Researcher: The surface this nanobody covers is a patch of helices and loops, hydrophobic with polar and charged residues alongside, on an SGNH/GDSL hydrolase family protein from Nocardia.

The target sequence is: MNGPGLTALGDSFVEGRGDAAAGGGYRGWVPRLGGQLGLRPAAVRNFGVHGATTSIVLEQQLRRAVSARSGLFGVVVGVNDLVSDFDPDRFERNLGTLFGTLRSTGATVFTASYPDIPARLPVPDGFRALLRERFVFANTVLAAVTAETGTLLLDIAAQSEWERPEVWTADGLHPSSLGHHMFAAGAAELIASRTATTVAA

The starting nanobody is: EVQLVESGGGLVQAGGSLRLSCAASGFTFRRALMGWYRQAPGKQRVVVASITDRDITYYPDSVKGRFTISRDNAKNTVYLQMNSLKPEDTAVYYCAKMNLMTQEAEHWGQGTQVTVSS

The two are predicted to dock like this:
């Protein structure tokens, strides 16, 4: 049923913010990954939208993504949930629905853990502590949901390379062109390792 | 639809007190970072109090010790108790639902006028 292709869902990181294109707009990790996988540009779809929460992805992106019938889905969303009126139960349910639905198509699905963005933010110490608490919770939920749904997890939160300042833009929120390149390379390696694991089993 | 409705503003003499209220709806209030901003004539809006869902508060030095933010999650209401008011506190006061990461307002109320006479 699913053909060759990559469809990406999520927020501004999926949109490619931090990696401006010469002609306007954004490049980001999505087309970089498509190229590394040997996909034609027409087989790569990017639904990422600035400001998207998990609710917005479910309401505005998921149905369209399923209709693309891609063999590979990349999903990065959740930070916008964490920084606002964060509802832990809604967040967990939304991630479960999102990954479960995409996995039910038979496609490979991957996501990424949430790096320690709060460490670099110019916020009061109490706000930083609350954000870190939310990020720890979100990573715990993400680990459980990805395990339950068979979703691949690129654990960038555990990688010291993502602590380097040059991986981030000056706002501390969006990965730079280097960060997007690193993400695409890591995702490509993760996907390749799944293929090797499947053959060995 | 996020809605924030302020009340409790008015005219008060220097040294007096006022309590502002903000009724909130359309979001998970108990989980939100809430704040009060003010805008004096010809000036930018500036934060004067904020409160997290864990009741961690922030006040700039200009109002610290005189203003107290509080919240009542059962009533979806945030309050600003303003004591020892000064003429320089004269402003339109706005309730805001804030972004914890950017510390900026995501949504504003309509504002309520506070005028402190000398």
């Amino acid at each position: 049923m699913n053909g060759p292709g990559l469809t990406a869902l999520g927020d501004s990181f999926v949109e490619g913010r931090g990696d401006a294109a010469a002609g306007g707009g954004y490049r980001g990790w999505v087309p970089r990954l498509g190229g590394q996988l040997g996909l034609r540009p027409a087989a790569v779809r990017n639904f990422g939208v600035h400001g998207a929460t998990t609710s917005i992805v479910l309401e505005q992106q998921l149905r369209r993504a399923v209709s693309a019938r891609s063999g590979l889905f990349g999903v990065v969303v959740g930070v916008n949930d964490l920084v606002s009126d964060f509802d832990p139960d809604r967040f967990e349910r939304n991630l479960g629905t999102l990954f479960g639905t995409l996995r039910s198509t038979g496609a490979t699905v991957f996501t990424a853990s949430y790096p320690d963005i709060p460490a670099r933010l110019p916020v009061p110490d109490g706000f930083r502590a609350l954000l870190r608490e939310r990020f720890v919770f979100a990573n715990t939920v993400l680990a459980a949901v990805t395990a339950e749904t068979g979703t691949l997890l690129l654990d960038i939160a555990a990688q010291s390379e993502w602590e380097r300042p040059e991986v981030w833009t000056a706002d501390g929120l969006h990965p730079s062109s280097l960060g997007h390149h690193m993400f695409a390379a890591g995702a490509a390696e993760l996907i390749a390792s799944r293929t090797a694991t499947t053959v060995a089993a | 639809e996020v809605q924030l409705v302020e009340s409790g503003g008015g005219l008060v003499q220097a040294g007096g007190s006022l309590r502002l209220s903000c009724a909130a709806s359309g979001f998970t209030f108990r989980r939100a970072l809430m704040g009060w901003y003010r805008q004096a004539p010809g000036k930018q809006r500036v934060v004067v109090a904020s409160i997290t869902d864990r009741d961690i508060t922030y006040y700039p030095d200009s109002v610290k010790g005189r203003f107290t933010i509080s919240r009542d999650n059962a009533k979806n209401t945030v309050y600003l108790q303003m004591n020892s008011l000064k003429p320089e506190d004269t402003a339109v006061y706005y309730c805001a639902k804030m972004n914890l990461m950017t510390q900026e307002a995501e949504h504003w109320g309509q504002g309520t006028q506070v005028t402190v006479s000398s």

Modeller: Every structure and outcome here is computed, so statements about binding are predictions from a modelled interface, not measurements. Numbering runs sequentially along each chain, without an antibody scheme.

Researcher: What does the first round, Asp53Met in the binder's CDR2, do?

Modeller: It is expected to reduce affinity sharply. Asp53 forms a salt bridge with target Arg134, which neutral methionine cannot make, and the variant has no reliable predicted placement.

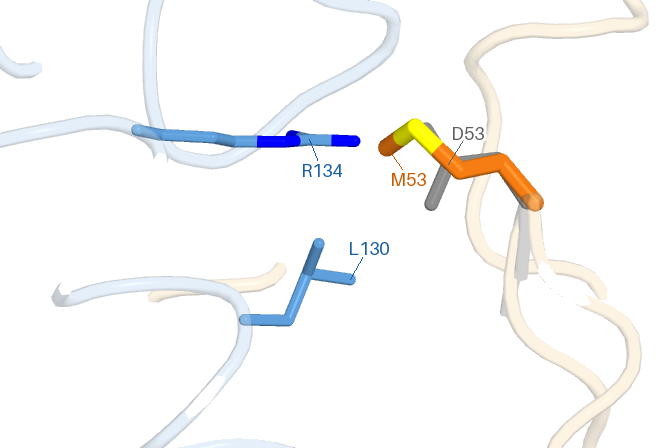
Asp53Met is overlaid on the earlier pose near target Leu130 and Arg134, with the old side chain gray, the new one orange and target residues blue. In every panel, a dashed line is a polar contact in that particular model; the text follows the consensus of the predictions, so the two can differ.

Researcher: And Asp53Gly?

Modeller: The modelled interface deteriorates severely, again without a dependable pose. Both a long side chain and none at all fare badly, which suggests that the missing carboxylate matters.

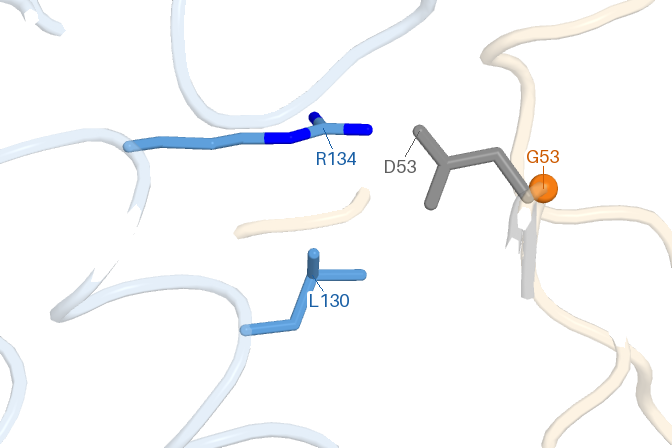
Asp53Gly is overlaid on the earlier pose beside target Leu130 and Arg134.

Researcher: What about Ile56Asn, further along CDR2?

Modeller: Predicted affinity is essentially unchanged. Isoleucine rests against target Gly126, whereas asparagine only grazes it, so that contact seems to contribute little. The starting design stays.

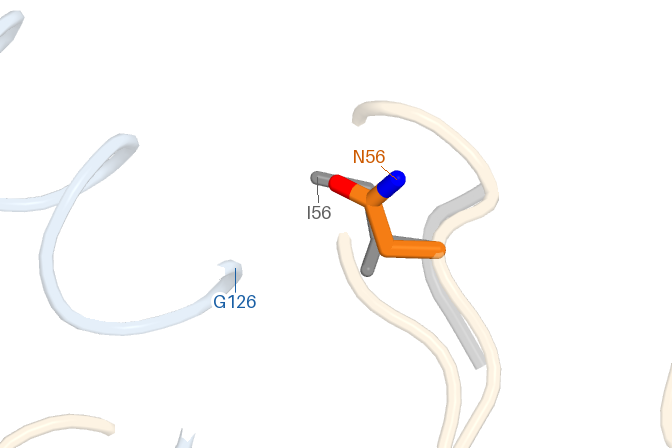
Ile56Asn is shown with target Gly126.

Researcher: How does Leu100Val in CDR3 fare?

Modeller: A large reduction in affinity is expected. Leucine nestles among target Val83, Phe127, Leu130 and Leu131. Valine keeps the backbone hydrogen bond to Val83 and most of the packing, but loses Phe127. It is probably too short to span this hydrophobic patch.

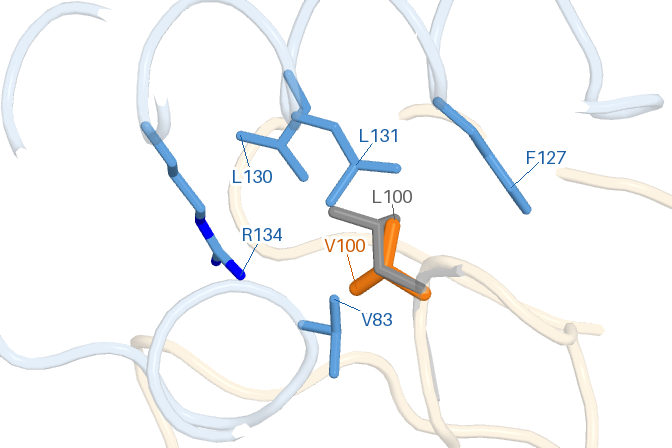
Leu100Val is shown among target Val83, Phe127, Leu130 and Leu131.

Researcher: What happens with Arg31Tyr in CDR1?

Modeller: The modelled interface improves, making this the best design so far. Tyrosine keeps arginine's contacts with target Asp85, Phe86 and Pro88 and its backbone hydrogen bond to Arg134, and adds Asp87. Binder Thr28 also shifts its packing from target Asp85 to Asp87, so CDR1 may sit more comfortably along this loop.

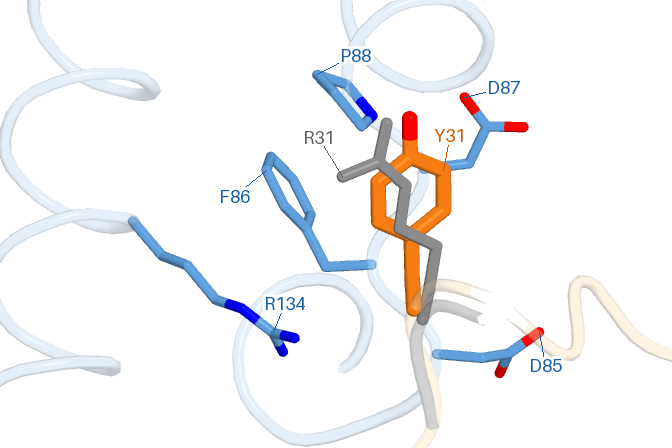
Arg31Tyr is shown with target Asp85, Phe86, Asp87, Pro88 and Arg134.

Researcher: With Tyr31 carried forward, what does Arg54Leu in CDR2 do?

Modeller: Expected affinity holds level, and the substitution is not kept. A salt bridge with target Glu133 gives way to packing against Leu130. Elsewhere, CDR1 loses contacts with target Asp85, while binder Ile56 reaches target Phe127 and binder Lys97 bonds to the backbone of target Ser84. The gains and losses may cancel.

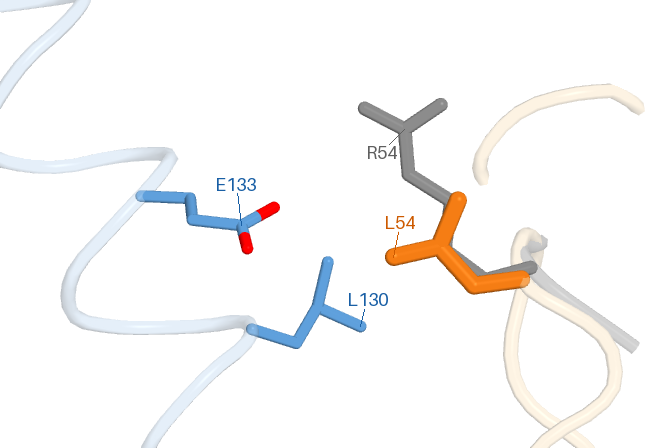
Arg54Leu is shown with target Leu130 and Glu133.

Researcher: And Thr52Ile, in the same loop?

Modeller: This substitution is expected to reduce affinity greatly. Threonine lies against target Phe127 and Leu130, but with isoleucine the binder cannot be placed with confidence. Although those neighbours are hydrophobic, there may be no room for a larger side chain.

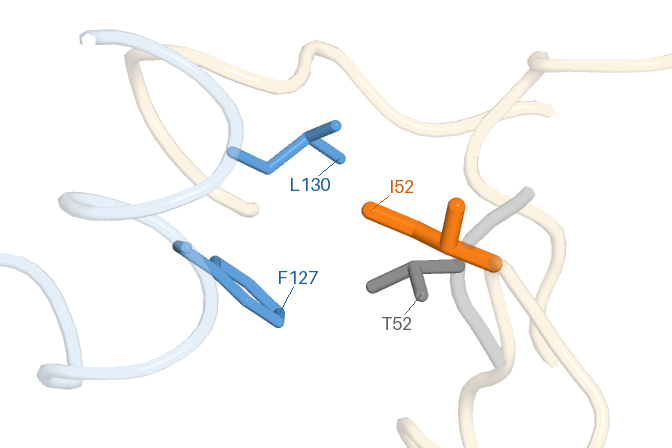
Thr52Ile is overlaid on the earlier pose beside target Phe127 and Leu130.

Researcher: What comes of Thr28Trp in CDR1?

Modeller: The modelled interface deteriorates badly. Threonine touches target Asp87, hydrogen-bonds to Arg90 and bonds through its backbone to Asp85. Tryptophan finds no lasting contact, the pose shifts, and binder Phe27, Tyr31 and Ala32 all leave target Asp85. The bulky ring probably cannot fit against this polar stretch.

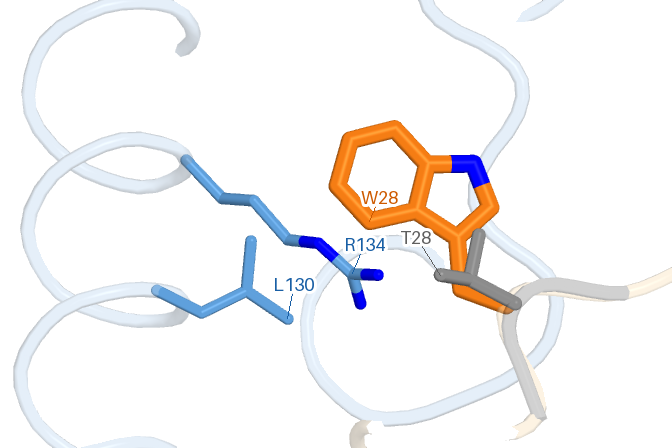
Thr28Trp is shown with target Leu130 and Arg134, the old binder overlaid on the new pose.

Researcher: How about Tyr31His?

Modeller: It is expected to reduce affinity, so tyrosine stays. Histidine retains the same contacts and even adds a hydrogen bond to the backbone of target Phe86. The contacts do not explain the decline.

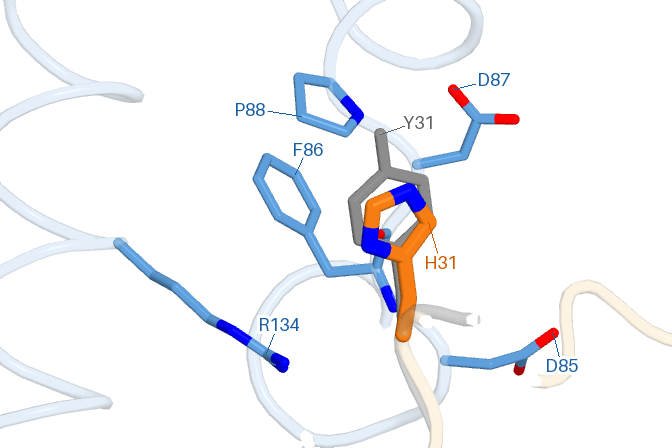
Tyr31His is shown with target Asp85, Phe86, Asp87, Pro88 and Arg134.

Researcher: And Tyr31Gly?

Modeller: Predicted affinity is about the same, and Tyr31 is retained. Glycine gives up the ring's packing, but its backbone still bonds to target Arg134 and now also to the backbone of Phe86. Binder Thr28 and Ile56 gain contacts with target Asp85 and Phe127 respectively, while binder Gln103 loses a hydrogen bond to target Pro122. These adjustments may compensate, so a ring appears optional here.

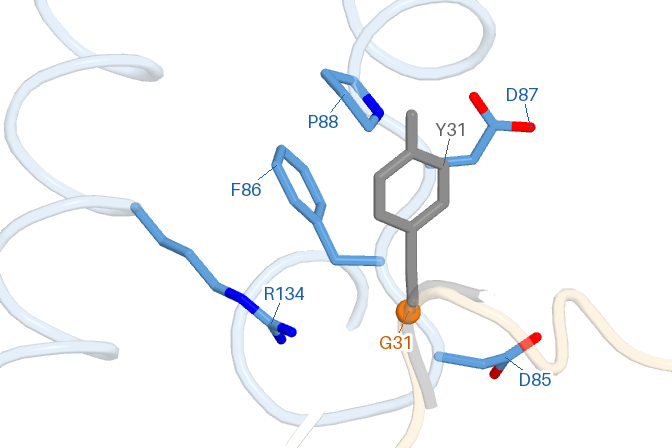
Tyr31Gly is shown with target Asp85, Phe86, Asp87, Pro88 and Arg134.

Researcher: What does the round with Asp53Arg show?

Modeller: A steep deterioration of the modelled interface. In the best design so far, Asp53 touches target Leu130 and pairs with Arg134. Arginine yields no trustworthy pose, plausibly because it brings extra bulk and a positive charge up to another positive charge.

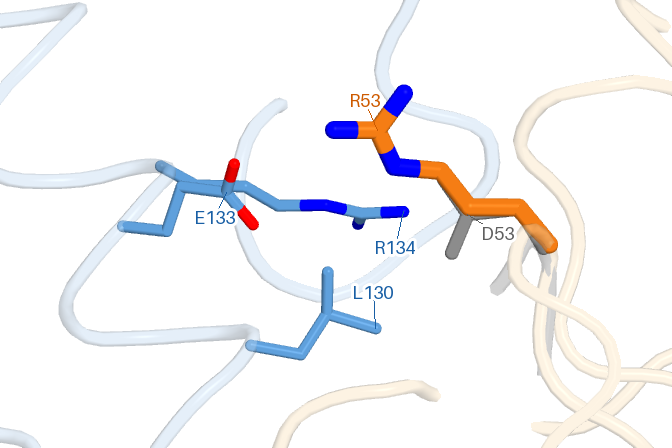
Asp53Arg is overlaid on the earlier pose near target Leu130, Glu133 and Arg134.

Researcher: What about Thr52Val?

Modeller: It is expected to enhance affinity, and joins Tyr31 in the best design so far. Valine meets the same target residues, Phe127 and Leu130. It replaces a hydroxyl with a methyl at nearly the same size, which probably suits those nonpolar neighbours. Binder Ile56 now reaches both as well, and binder Lys97 bonds to the backbone of target Ser84, although binder Phe27, Thr28 and Tyr31 lose contacts with target Asp85.

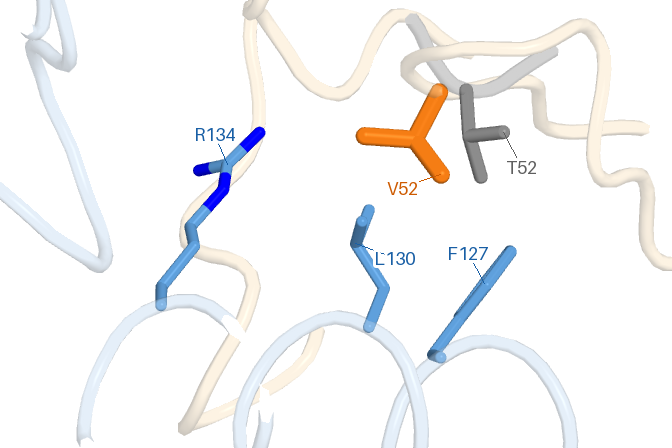
Thr52Val is shown with target Phe127 and Leu130.

Researcher: From there, what does Val52Gly do?

Modeller: The modelled interface neither improves nor deteriorates appreciably, so valine stays. Glycine merely brushes target Phe127, and binder Ile56 and Gln103 lose some packing. However, binder Asp53 and Leu100 gain contact with target Leu130, and Leu100 also with target Arg134. Neighbours can apparently make up for a smaller residue here more easily than they can accommodate a larger one.

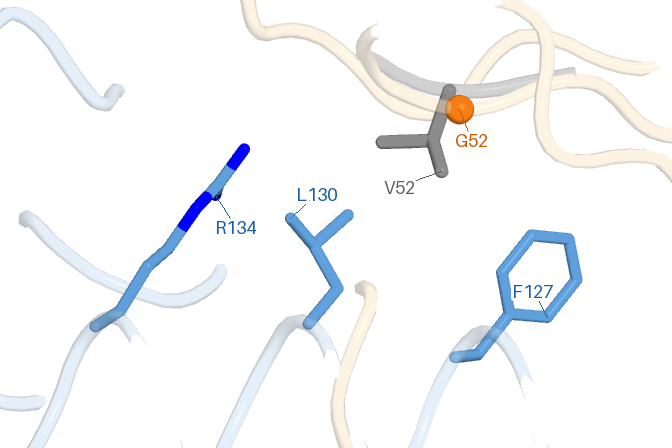
Val52Gly is shown with target Phe127, Leu130 and Arg134.

Researcher: How does Thr28Tyr fare?

Modeller: It is expected to reduce affinity substantially. Threonine now both touches and hydrogen-bonds to target Asp87, and tyrosine keeps only the packing. Binder Asn99 and Glu106 also lose hydrogen bonds to target Ser84. As with tryptophan, a large aromatic seems ill suited here.

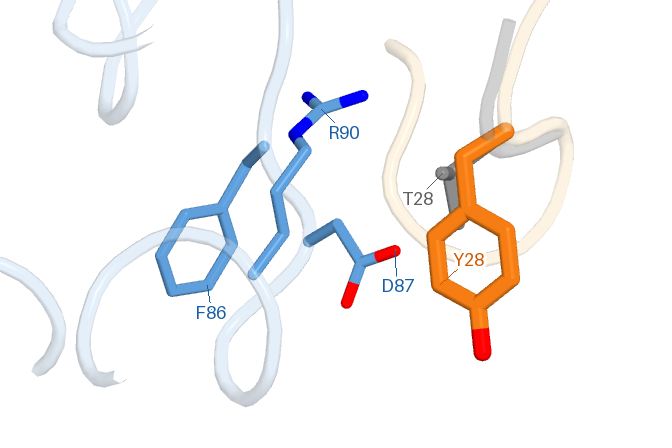
Thr28Tyr is shown with target Phe86, Asp87 and Arg90.

Researcher: And Thr28Asn?

Modeller: Expected affinity hardly moves, and Thr28 remains. Asparagine preserves both the packing and the hydrogen bond with target Asp87. The same bonds to target Ser84 disappear as with tyrosine, so tyrosine's penalty more likely comes from its bulk or the lost Asp87 bond.

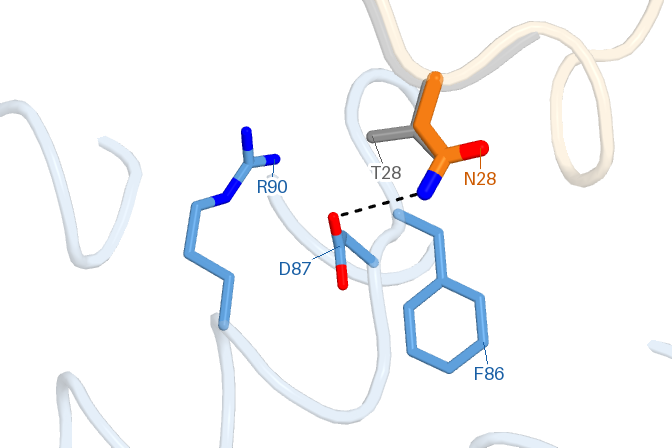
Thr28Asn is shown with target Phe86, Asp87 and Arg90.

Researcher: What happens with Asp53Phe?

Modeller: The modelled interface deteriorates drastically, with no convincing pose. In the best design so far, Asp53 only skims target Leu130 and Arg134, so a lost salt bridge cannot be the whole explanation. Aspartate may also support the loop's shape or complement the nearby charge from a distance.

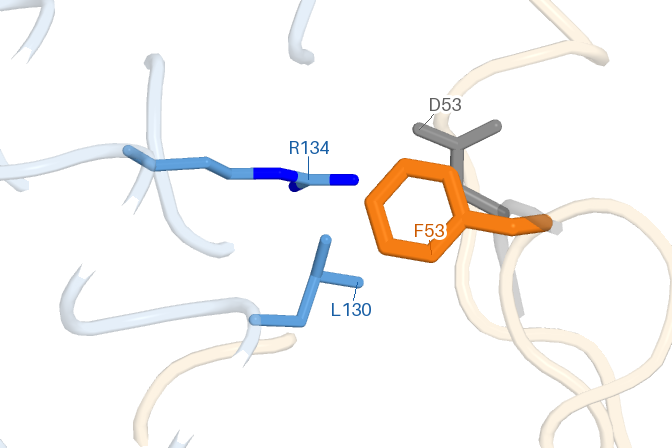
Asp53Phe is overlaid on the earlier pose beside target Leu130 and Arg134.

Researcher: Which design is best overall?

Modeller: Arg31Tyr/Thr52Val, which is expected to enhance affinity greatly over the start.

Its sequence is: EVQLVESGGGLVQAGGSLRLSCAASGFTFRYALMGWYRQAPGKQRVVVASIVDRDITYYPDSVKGRFTISRDNAKNTVYLQMNSLKPEDTAVYYCAKMNLMTQEAEHWGQGTQVTVSS

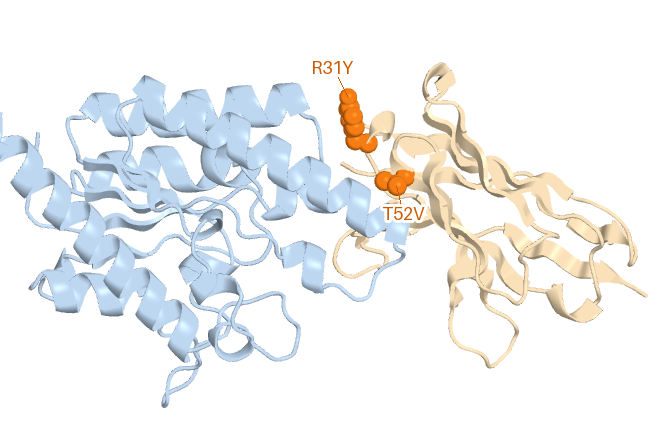
The whole complex is shown with the target pale blue, the binder pale orange and the Arg31Tyr/Thr52Val side chains as orange spheres.

Researcher: So what does this target want from a binder?

Modeller: The predictions favor closely fitted hydrophobic side chains at the centre. Binder Leu100 spans target Val83, Phe127 and Leu131, while binder Met101, never varied, covers target Val79, Val83, Leu121 and Leu173. At binder position 52, they favor a small residue without a hydroxyl, with valine and glycine comparable.

Around that centre, they favor aspartate at binder position 53, near target Arg134, and a compact hydrogen-bonding residue, threonine or asparagine, at 28, facing target Asp87. At binder position 31, tyrosine outperforms arginine and histidine, though glycine does about as well. Positions 54 and 56 each tolerate the one substitution tried. The changes to avoid, by these predictions, are replacing Asp53, shortening Leu100 to valine, enlarging position 52 to isoleucine and putting a large aromatic at 28.